# Fitting an antibody to a MarR family regulator

The target is a MarR family winged helix-turn-helix transcriptional regulator from Photobacterium: MPQNYTDIPSLNKSLSFTMGLAYKQFRSIATSALATEFDITLEMLGALRVLSHLGEVPQQAVSDVLHRERSVTKRLIDNCIKRELIAVHKSEQNKKSPLSCHY

The starting binder is an antibody Fv, with a heavy chain (HC) and a light chain (LC): VH: QVQLQQPGAELVKPGASVKLSCKASGYTSTDAIMHWVKQRPGRGLEWIGRIRPDKGTVKYNEKFKSKATLTVDKPSSTAYMQLSSLTSEDSAVYYCARSSGYLPFEIYYWGQGTTVTVSS VL: QAVVTQESALTTSPGETVTLTCRSSTGAAIFFGFVNWVQEKPDHLFTGLIGGFNYRFPGVPARFSGSLIGNKAALTITGAQTEDEAIYFCALHARGLWVFGGGTKLTVL

The predicted pose of the binder on its target:
């Protein structure tokens, strides 16, 4: 007879375990809805939200707010640029090209 | 401060075309998305489409795809909407509205609108 | 196409808190914050108030806020003023398309 593993009372009282389960369920639902209706990932939504508040900023500013490694942020930004959700602006100064979500 | 300048009125005949202008000033980026919106009394607001000035690419509401043509002249910071084969159903106020970039989730700055009157 | 529903009219008084709502037949745009709020005052004067992710645009008074209440987007005016008498539209974005609600006429007496 298979055991029922749907309820483990000591784990259900653990805040960290319960938050982890809730986040995984949220992420699954949100990812499906975002892909279906908007053709973006949850991570892309996060970057877009940050840029909408920061305006025209260098990529490093986005990386700092998201608390992510620069290389991870770059891949995420490149995907957003590929989908025409983020602009890379020409700089008249000898700086890295700033980004914007059109702010 | 960003301003979107539109002519106040256009009087046109049925079957003709009209080209509405929207000149942006007070904002240095020419890459911001420009939206166009139709308002008829009692009919609310209808989104017509938007154009990306940097690439000239356009997305239209399917209802207006055969009616409206969106273009931009980047040197003059002026967006245009041409309405073709005008009928009385095209009599409305037409607004340009702008976000500050490519983010599709924002309609922020609005022109004061151009009133188009189609009369025989 | 999504159908976007707003109250047709609401009445409030100066100093009161009033909440306008926006419901969609397809609720994902509301849930993920792809809602804008726009104010129309007489003579076709349109002003953006709230952008995506409930962002209050620069220059918009702090008494205006956007939120999610249940399955509806909400615009709350905390301490309404007589100059807030206007028509308020919500606008939803999905798949590159925008849909406007029918607008709520707010009267401040």
């Amino acid at each position: 007879m298979p055991q029922n593993y749907t309820d483990i009372p000591s784990l259900n009282k653990s805040l960290s375990f319960t938050m982890g389960l809730a986040y995984k369920q949220f992420r699954s639902i949100a990812t499906s809805a975002l892909a279906t209706e908007f053709d973006i990932t949850l991570e892309m939504l996060g970057a877009l939200r940050v840029l909408s508040h920061l305006g025209e900023v260098p990529q490093q500013a986005v990386s700092d707010v998201l608390h992510r490694e620069r290389s991870v942020t770059k891949r995420l930004i490149d995907n957003c640029i590929k989908r025409e959700l983020i602009a890379v602006h020409k700089s008249e100064q000898n700086k890295k090209s700033p980004l914007s979500c059109h702010y | 401060q960003v301003q979107l300048q539109q002519p106040g009125a256009e009087l046109v005949k049925p079957g003709a075309s009209v080209k509405l202008s929207c000149k942006a000033s007070g904002y240095t980026s020419t890459d911001a998305i420009m939206h166009w919106v139709k308002q008829r009394p009692g009919r609310g607001l209808e989104w017509i489409g938007r154009i990306r000035p940097d690439k000239g690419t356009v997305k239209y509401n399917e209802k207006f795809k055969s009616k409206a043509t969106l273009t931009v002249d980047k040197p003059s910071s002026t967006a245009y909407m041409q309405l073709s084969s005008l009928t009385s159903e095209d009599s409305a106020v037409y607004y340009c509205a702008r976000s500050s970039g490519y983010l599709p989730f924002e309609i922020y700055y609005w022109g004061q609108g151009t009133t188009v009157t189609v009369s025989s | 196409q999504a159908v976007v529903t707003q109250e047709s009219a609401l009445t409030t008084s100066p100093g009161e808190t009033v909440t306008l709502t926006c419901r969609s037949s397809t609720g994902a745009a509301i849930f993920f914050g792809f809602v804008n709020w726009v104010q129309e005052k007489p003579d076709h004067l349109f002003t953006g108030l709230i952008g995506g992710f409930n962002y209050r645009f620069p220059g918009v008074p702090a008494r205006f806020s956007g939120s999610l209440i249940g399955n509806k987007a909400a615009l709350t005016i905390t301490g309404a003023q007589t100059e807030d008498e206007a028509i308020y539209f919500c606008a939803l974005h999905a798949r590159g398309l925008w849909v406007f609600g029918g607008g709520t006429k707010l009267t401040v007496l």

Numbering runs sequentially along each chain. In the starting model, the LC lies against target helices spanning F26 to F38 and L45 to S52. The HC reaches a target loop at E84 and L85, along with the tail, C101 to Y103.

Every structure here is computed, and every verdict on binding comes from a prediction about the interface, with nothing measured. Each variant is compared with the parent sequence, the best design so far.

## The target's tail and helices

What happens with S to T at HC position 100 and A to L at LC position 29? HC S100, in CDR-H3, hydrogen bonds to the backbone of target Y103, while LC A29 grazes target E37 and F38. Computed binding goes down. The variant has no reliable pose, so crowding by either larger side chain is only a guess.

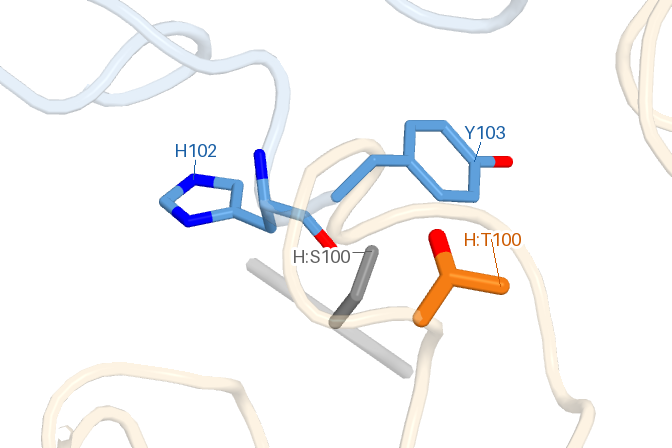
S to T at HC position 100 near target H102 and Y103, with the old side chain gray, the new one orange and target residues blue. Throughout, dashed lines are the polar contacts of just the one model drawn; the text counts only contacts that most of the models share.

How about Y to A at HC position 27 with D to W at HC position 31? In CDR-H1, Y27 has no consistent target contact and D31 only brushes target H102. Computed binding stays about level. The placement is uncertain, but neither old residue had much contact to lose.

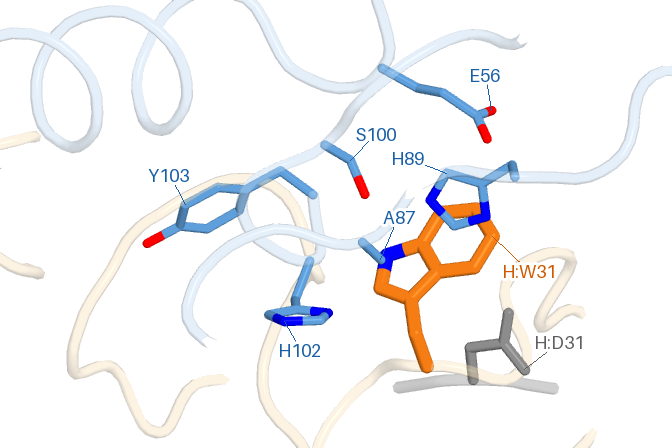
D to W at HC position 31, overlaid on the parent pose near target H89, H102 and Y103.

What follows from S to E at HC position 100 and F to Y at LC position 32? The serine bonds to the target's tail, and LC F32, in CDR-L1, nestles against target A30, A33, L34 and L45. This variant is predicted to bind worse. No dependable pose emerges, though a hydroxyl may be costly among such nonpolar neighbors, and glutamate may fit the serine's spot poorly.

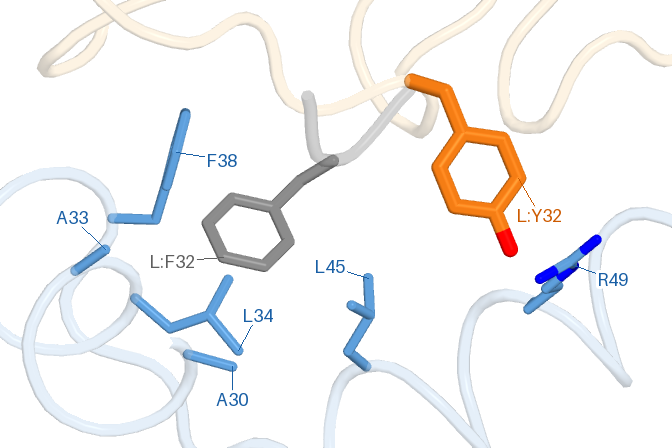
F to Y at LC position 32, overlaid on the parent pose by target A30, A33, L34 and L45.

And if S to E at HC position 100 comes with F to A at LC position 53? Alongside the serine's hydrogen bond, this involves a CDR-L2 ring lying across target L45, L48, R49 and S52. Computed binding drops, with the pose unresolved. Alanine cannot cover the same stretch of helix, but the glutamate could also be responsible.

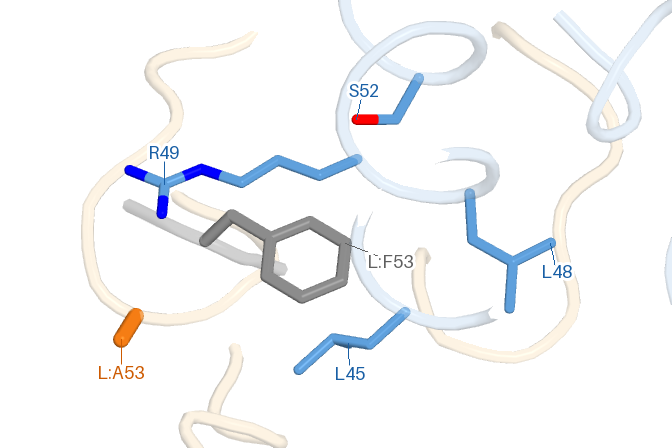
F to A at LC position 53, overlaid on the parent pose by target L45, L48, R49 and S52.

## Around target E84 and H102

What do R to Y at HC position 52 and Y to F at HC position 102 do? HC R52, in CDR-H2, forms a salt bridge with target E84, and HC Y102 rests on target H102. The prediction hardly moves. HC Y52 touches target E84 and H102, HC F102 meets target G55, and HC T57 gains a hydrogen bond to E84, perhaps offsetting the lost bridge.

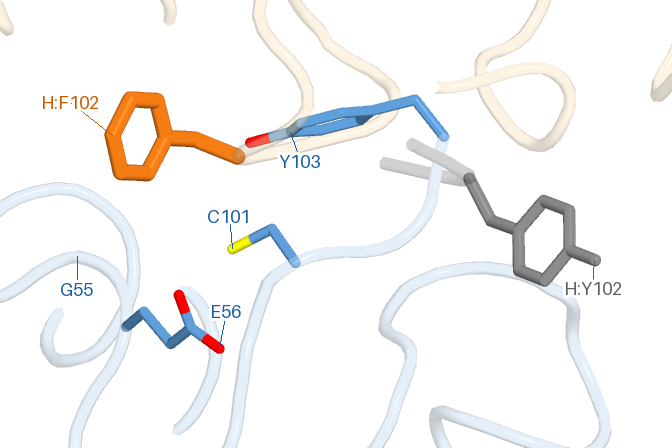
Y to F at HC position 102, overlaid on the new pose near target G55, E56 and Y103.

Do S to L at HC position 29 and G to A at HC position 101 matter? The serine skims target H89, and the glycine's backbone hydrogen bonds to target H102. Computed binding is essentially unchanged. The leucine finds no lasting contact and the alanine only grazes H102, suggesting that the glycine's bond contributes little.

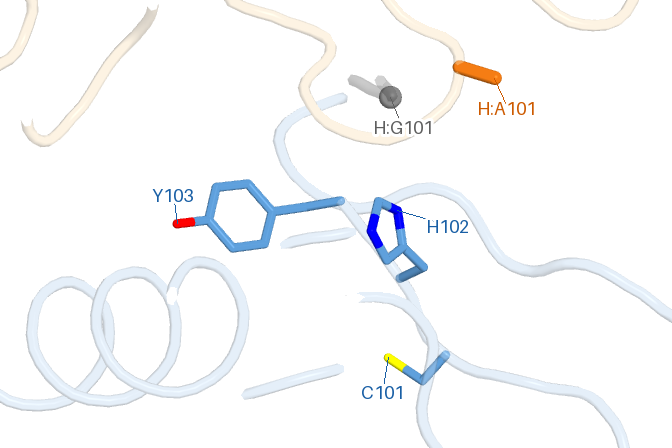
G to A at HC position 101, beside target C101, H102 and Y103.

What about Y to F at HC position 102 with F to Y at LC position 34? HC Y102 leans on target H102, while LC F34 sits against target F38 and L45. The pair is predicted to bind worse and yields no trustworthy pose. Since HC F102 was tolerated earlier, suspicion falls on adding a hydroxyl to the LC's nonpolar contact.

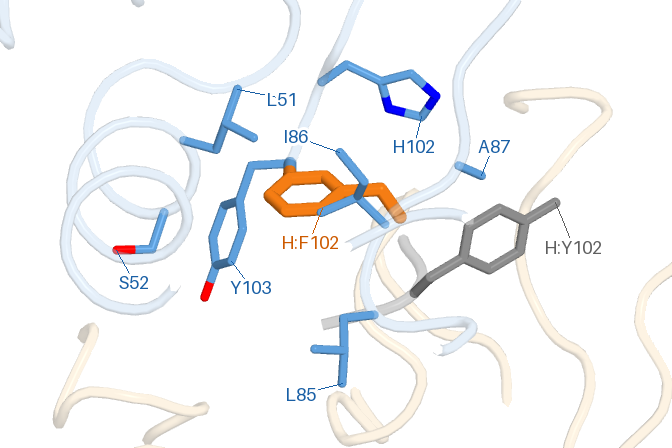
Y to F at HC position 102, with target L51, L85, H102 and Y103 nearby.

How do D to K at HC position 54 and E to L at HC position 106 fare? HC D54 has no regular partner, and HC E106 touches target Y103. Down goes computed binding. Two negative charges disappear and a positive one arrives, but without a settled pose the contacts offer no explanation.

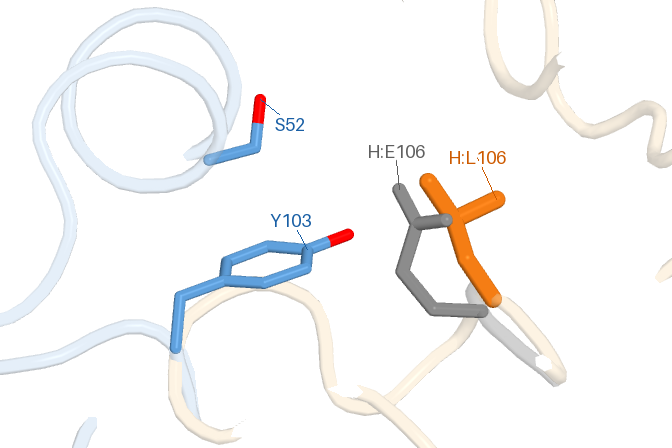
E to L at HC position 106, overlaid on the parent pose near target S52 and Y103.

What comes of R to N at HC position 52 with Y to F at HC position 102? The old residues supply the salt bridge to target E84 and a contact with target H102. Computed binding goes up, and this variant becomes the parent sequence.

HC N52 and T57 now hydrogen bond to target E84, with HC K55 alongside. HC F102 touches target G55 and H102 and makes a backbone bond with target Y103. Only position 52 separates this from the variant with Y52 and F102, so asparagine is favored over tyrosine here, possibly because its compact amide lets neighbors gather around E84.

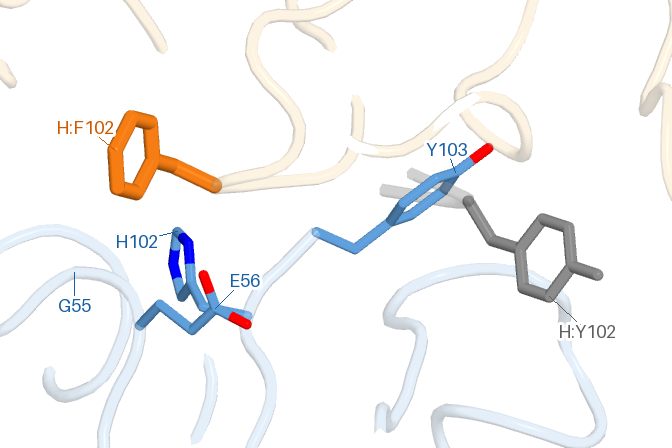
Y to F at HC position 102, overlaid on the new pose by target G55, E56, H102 and Y103.

Next, what of N to D at HC position 52 and F to Y at HC position 102? The asparagine bonds to target E84, and the phenylalanine contacts target G55, H102 and Y103. This combination is predicted to bind worse. Its pose is uncertain, but repulsion between aspartate and E84 is plausible, since a positive or neutral residue sat there in the other designs.

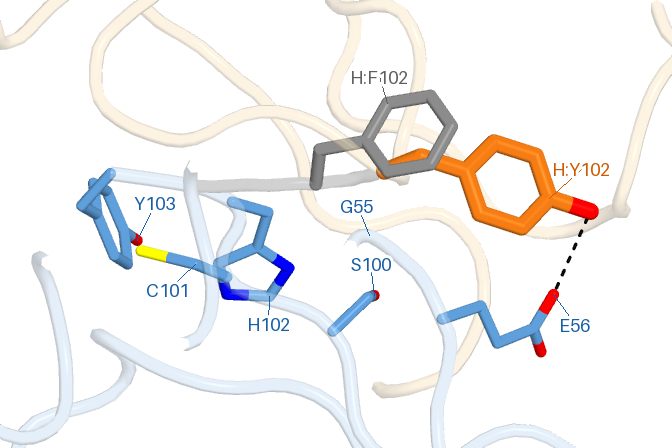
F to Y at HC position 102, near target G55, E56, H102 and Y103.

## The loop at target L85 and the helix at E37

What is the effect of P to L at HC position 104 and A to K at LC position 94? The CDR-H3 proline touches target L48 and L85, and the CDR-L3 alanine touches target F38. Computed binding rises sharply, making this the new parent sequence.

HC L104 lies along target E84 through A87 and forms a backbone hydrogen bond with L85. HC F102 trades its backbone bond with target Y103 for one with A87, while LC K94 makes a salt bridge with target E37. Replacing proline frees a backbone NH and loosens the chain, which may let CDR-H3 pair with the target loop. The two replacements' shares cannot be separated.

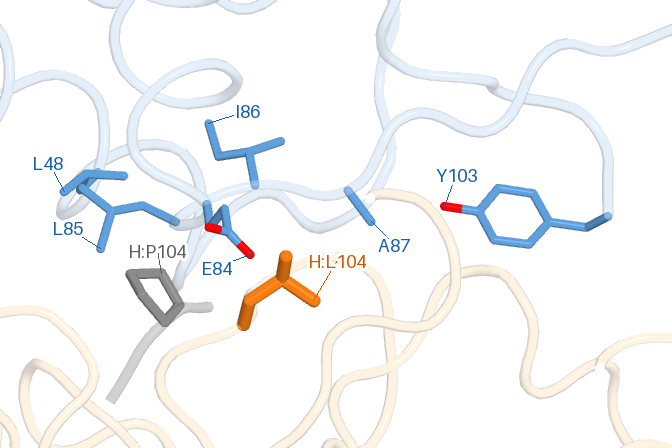
P to L at HC position 104, beside target L48 and E84 through A87.

Where do F to Y at HC position 102 and K to S at LC position 94 lead? The ring contacts target L51, G55 and E56 while its backbone bonds to A87, and the lysine bridges to target E37. Computed binding holds roughly steady, so the parent sequence stays. HC Y102 keeps the A87 bond and adds one to target H89, and LC S94 bonds to the backbone of target E37. The salt bridge appears replaceable.

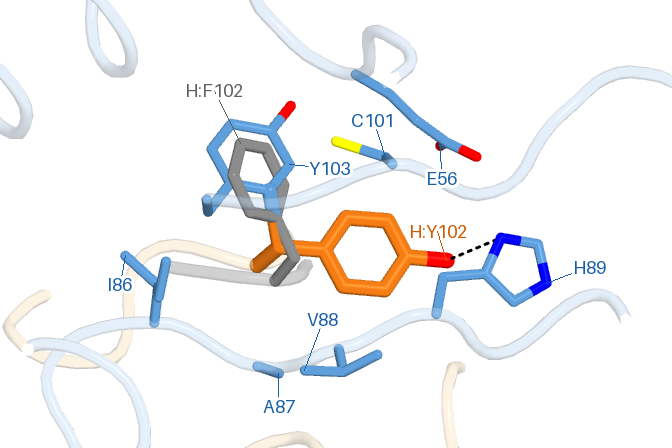
F to Y at HC position 102, near target E56, A87, H89 and Y103.

What changes with L to F at HC position 104 and F to L at LC position 31? The leucine lines target E84 through A87, and the LC ring touches target F26. The variant is predicted to bind about as well. HC F104 keeps the same partners and backbone bond, while LC L31 has no steady contact, suggesting that F26 is a minor foothold.

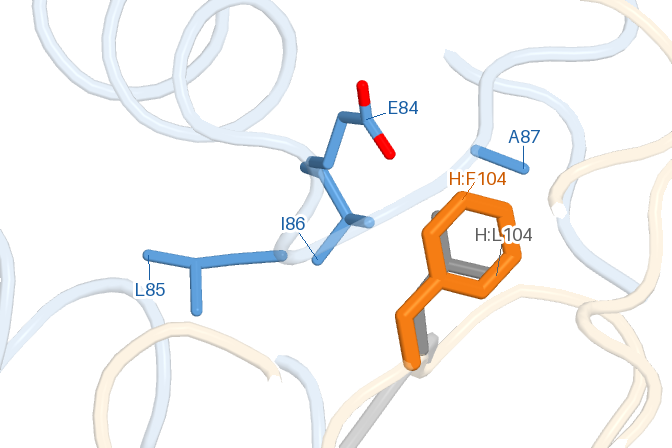
L to F at HC position 104, along target E84, L85, I86 and A87.

## The light chain along the helices

What results from F to S at LC position 31 and F to G at LC position 53? The first ring meets target F26, and the second spans target L45, L48, R49 and S52. Computed binding falls steeply. LC S31 just reaches target R49, and LC G53 has no stable contact. Position 53 is the likelier cause, given the earlier decline involving alanine there and the tolerance of leucine at 31, though neither replacement is tested alone.

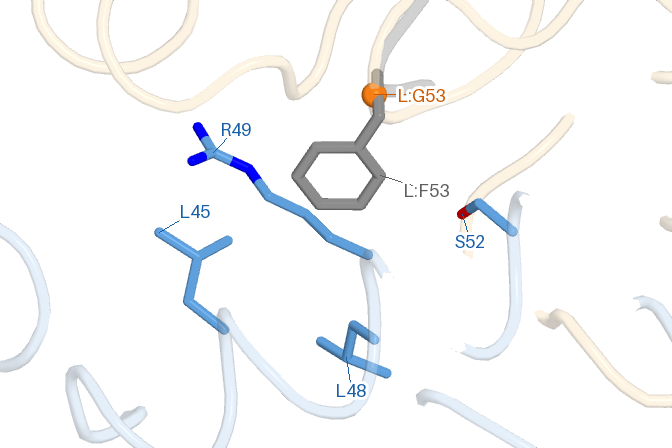
F to G at LC position 53, facing target L45, L48, R49 and S52.

How does Y to R at LC position 55 combine with K to S at LC position 94? The CDR-L2 tyrosine rests against target S52, and the lysine contacts target E37 and F38. This variant is predicted to bind better and takes over as the parent sequence.

LC R55 still touches target S52. LC S94 bonds to the backbone of target E37, LC A28 also bonds to E37, and LC R95 reaches target D39. Those last three contacts appeared in the earlier S94 variant without a net gain, so R55 may matter, although its contacts do not show why.

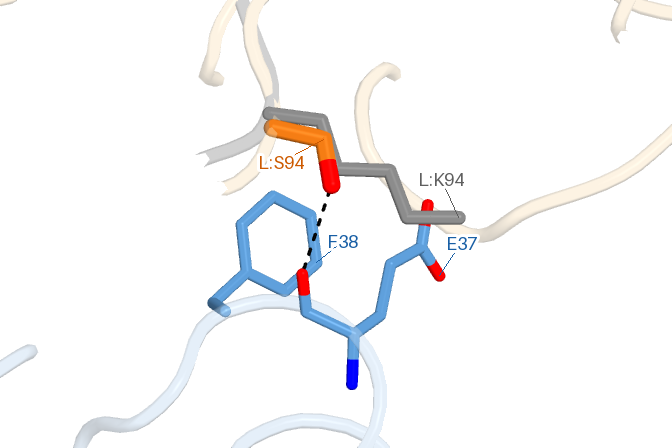
K to S at LC position 94, beside target E37 and F38.

What do L to M at HC position 104 and F to K at LC position 32 bring? The leucine follows target E84 through A87, and the ring sits among target A30, A33, L34, F38 and L45. Computed binding goes down. HC M104 preserves the leucine's contacts, but LC K32 holds none consistently. LC F31 moves onto part of the vacated patch, and CDR-H1 loses contacts with target H89 and K90. A charge in place of the nonpolar ring is the likely problem.

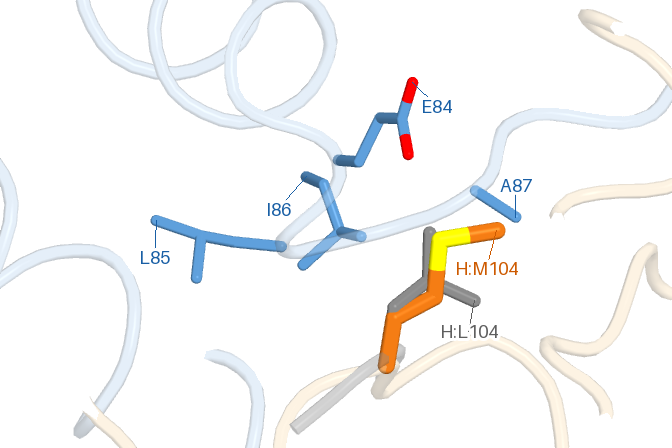
L to M at HC position 104, along target E84, L85, I86 and A87.

## What the target asks for

The best design carries HC N52, F102 and L104 with LC R55 and S94: VH: QVQLQQPGAELVKPGASVKLSCKASGYTSTDAIMHWVKQRPGRGLEWIGRINPDKGTVKYNEKFKSKATLTVDKPSSTAYMQLSSLTSEDSAVYYCARSSGFLLFEIYYWGQGTTVTVSS VL: QAVVTQESALTTSPGETVTLTCRSSTGAAIFFGFVNWVQEKPDHLFTGLIGGFNRRFPGVPARFSGSLIGNKAALTITGAQTEDEAIYFCALHSRGLWVFGGGTKLTVL

It is predicted to bind far better than the start, with moderate confidence in the modelled interface.

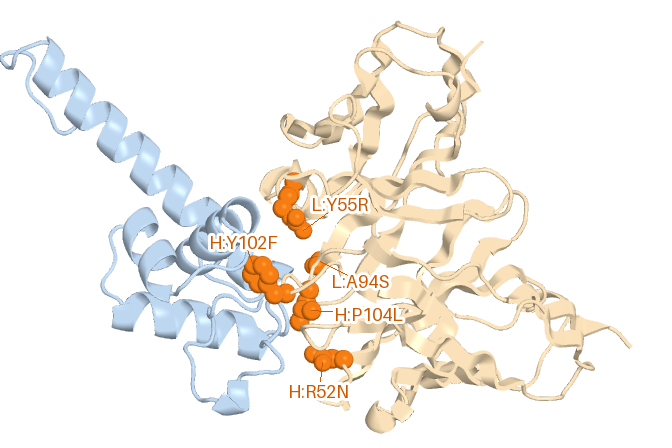
The final complex, with the target pale blue, the binder pale orange and side chains that differ from the start as orange spheres.

Because replacements came in pairs, preferences at single positions remain inferences. On the helices, the predictions favor phenylalanine at LC 32, 34 and 53, covering target L34, F38, L45 and L48. Near target E37, serine or lysine serves at LC 94, with the best design pairing serine with LC R55.

Along the target loop, they favor backbone pairing with L85 and A87, from a sizable nonpolar residue such as leucine or phenylalanine at HC 104 and an aromatic at HC 102. Target E84 suits a cluster of hydrogen bond donors that includes HC N52 and T57.

The predictions argue against proline at HC 104, a negative charge at HC 52, and making the LC's three central rings smaller, more polar or charged. HC S100 is also best left alone, since every variant replacing it is predicted to bind worse.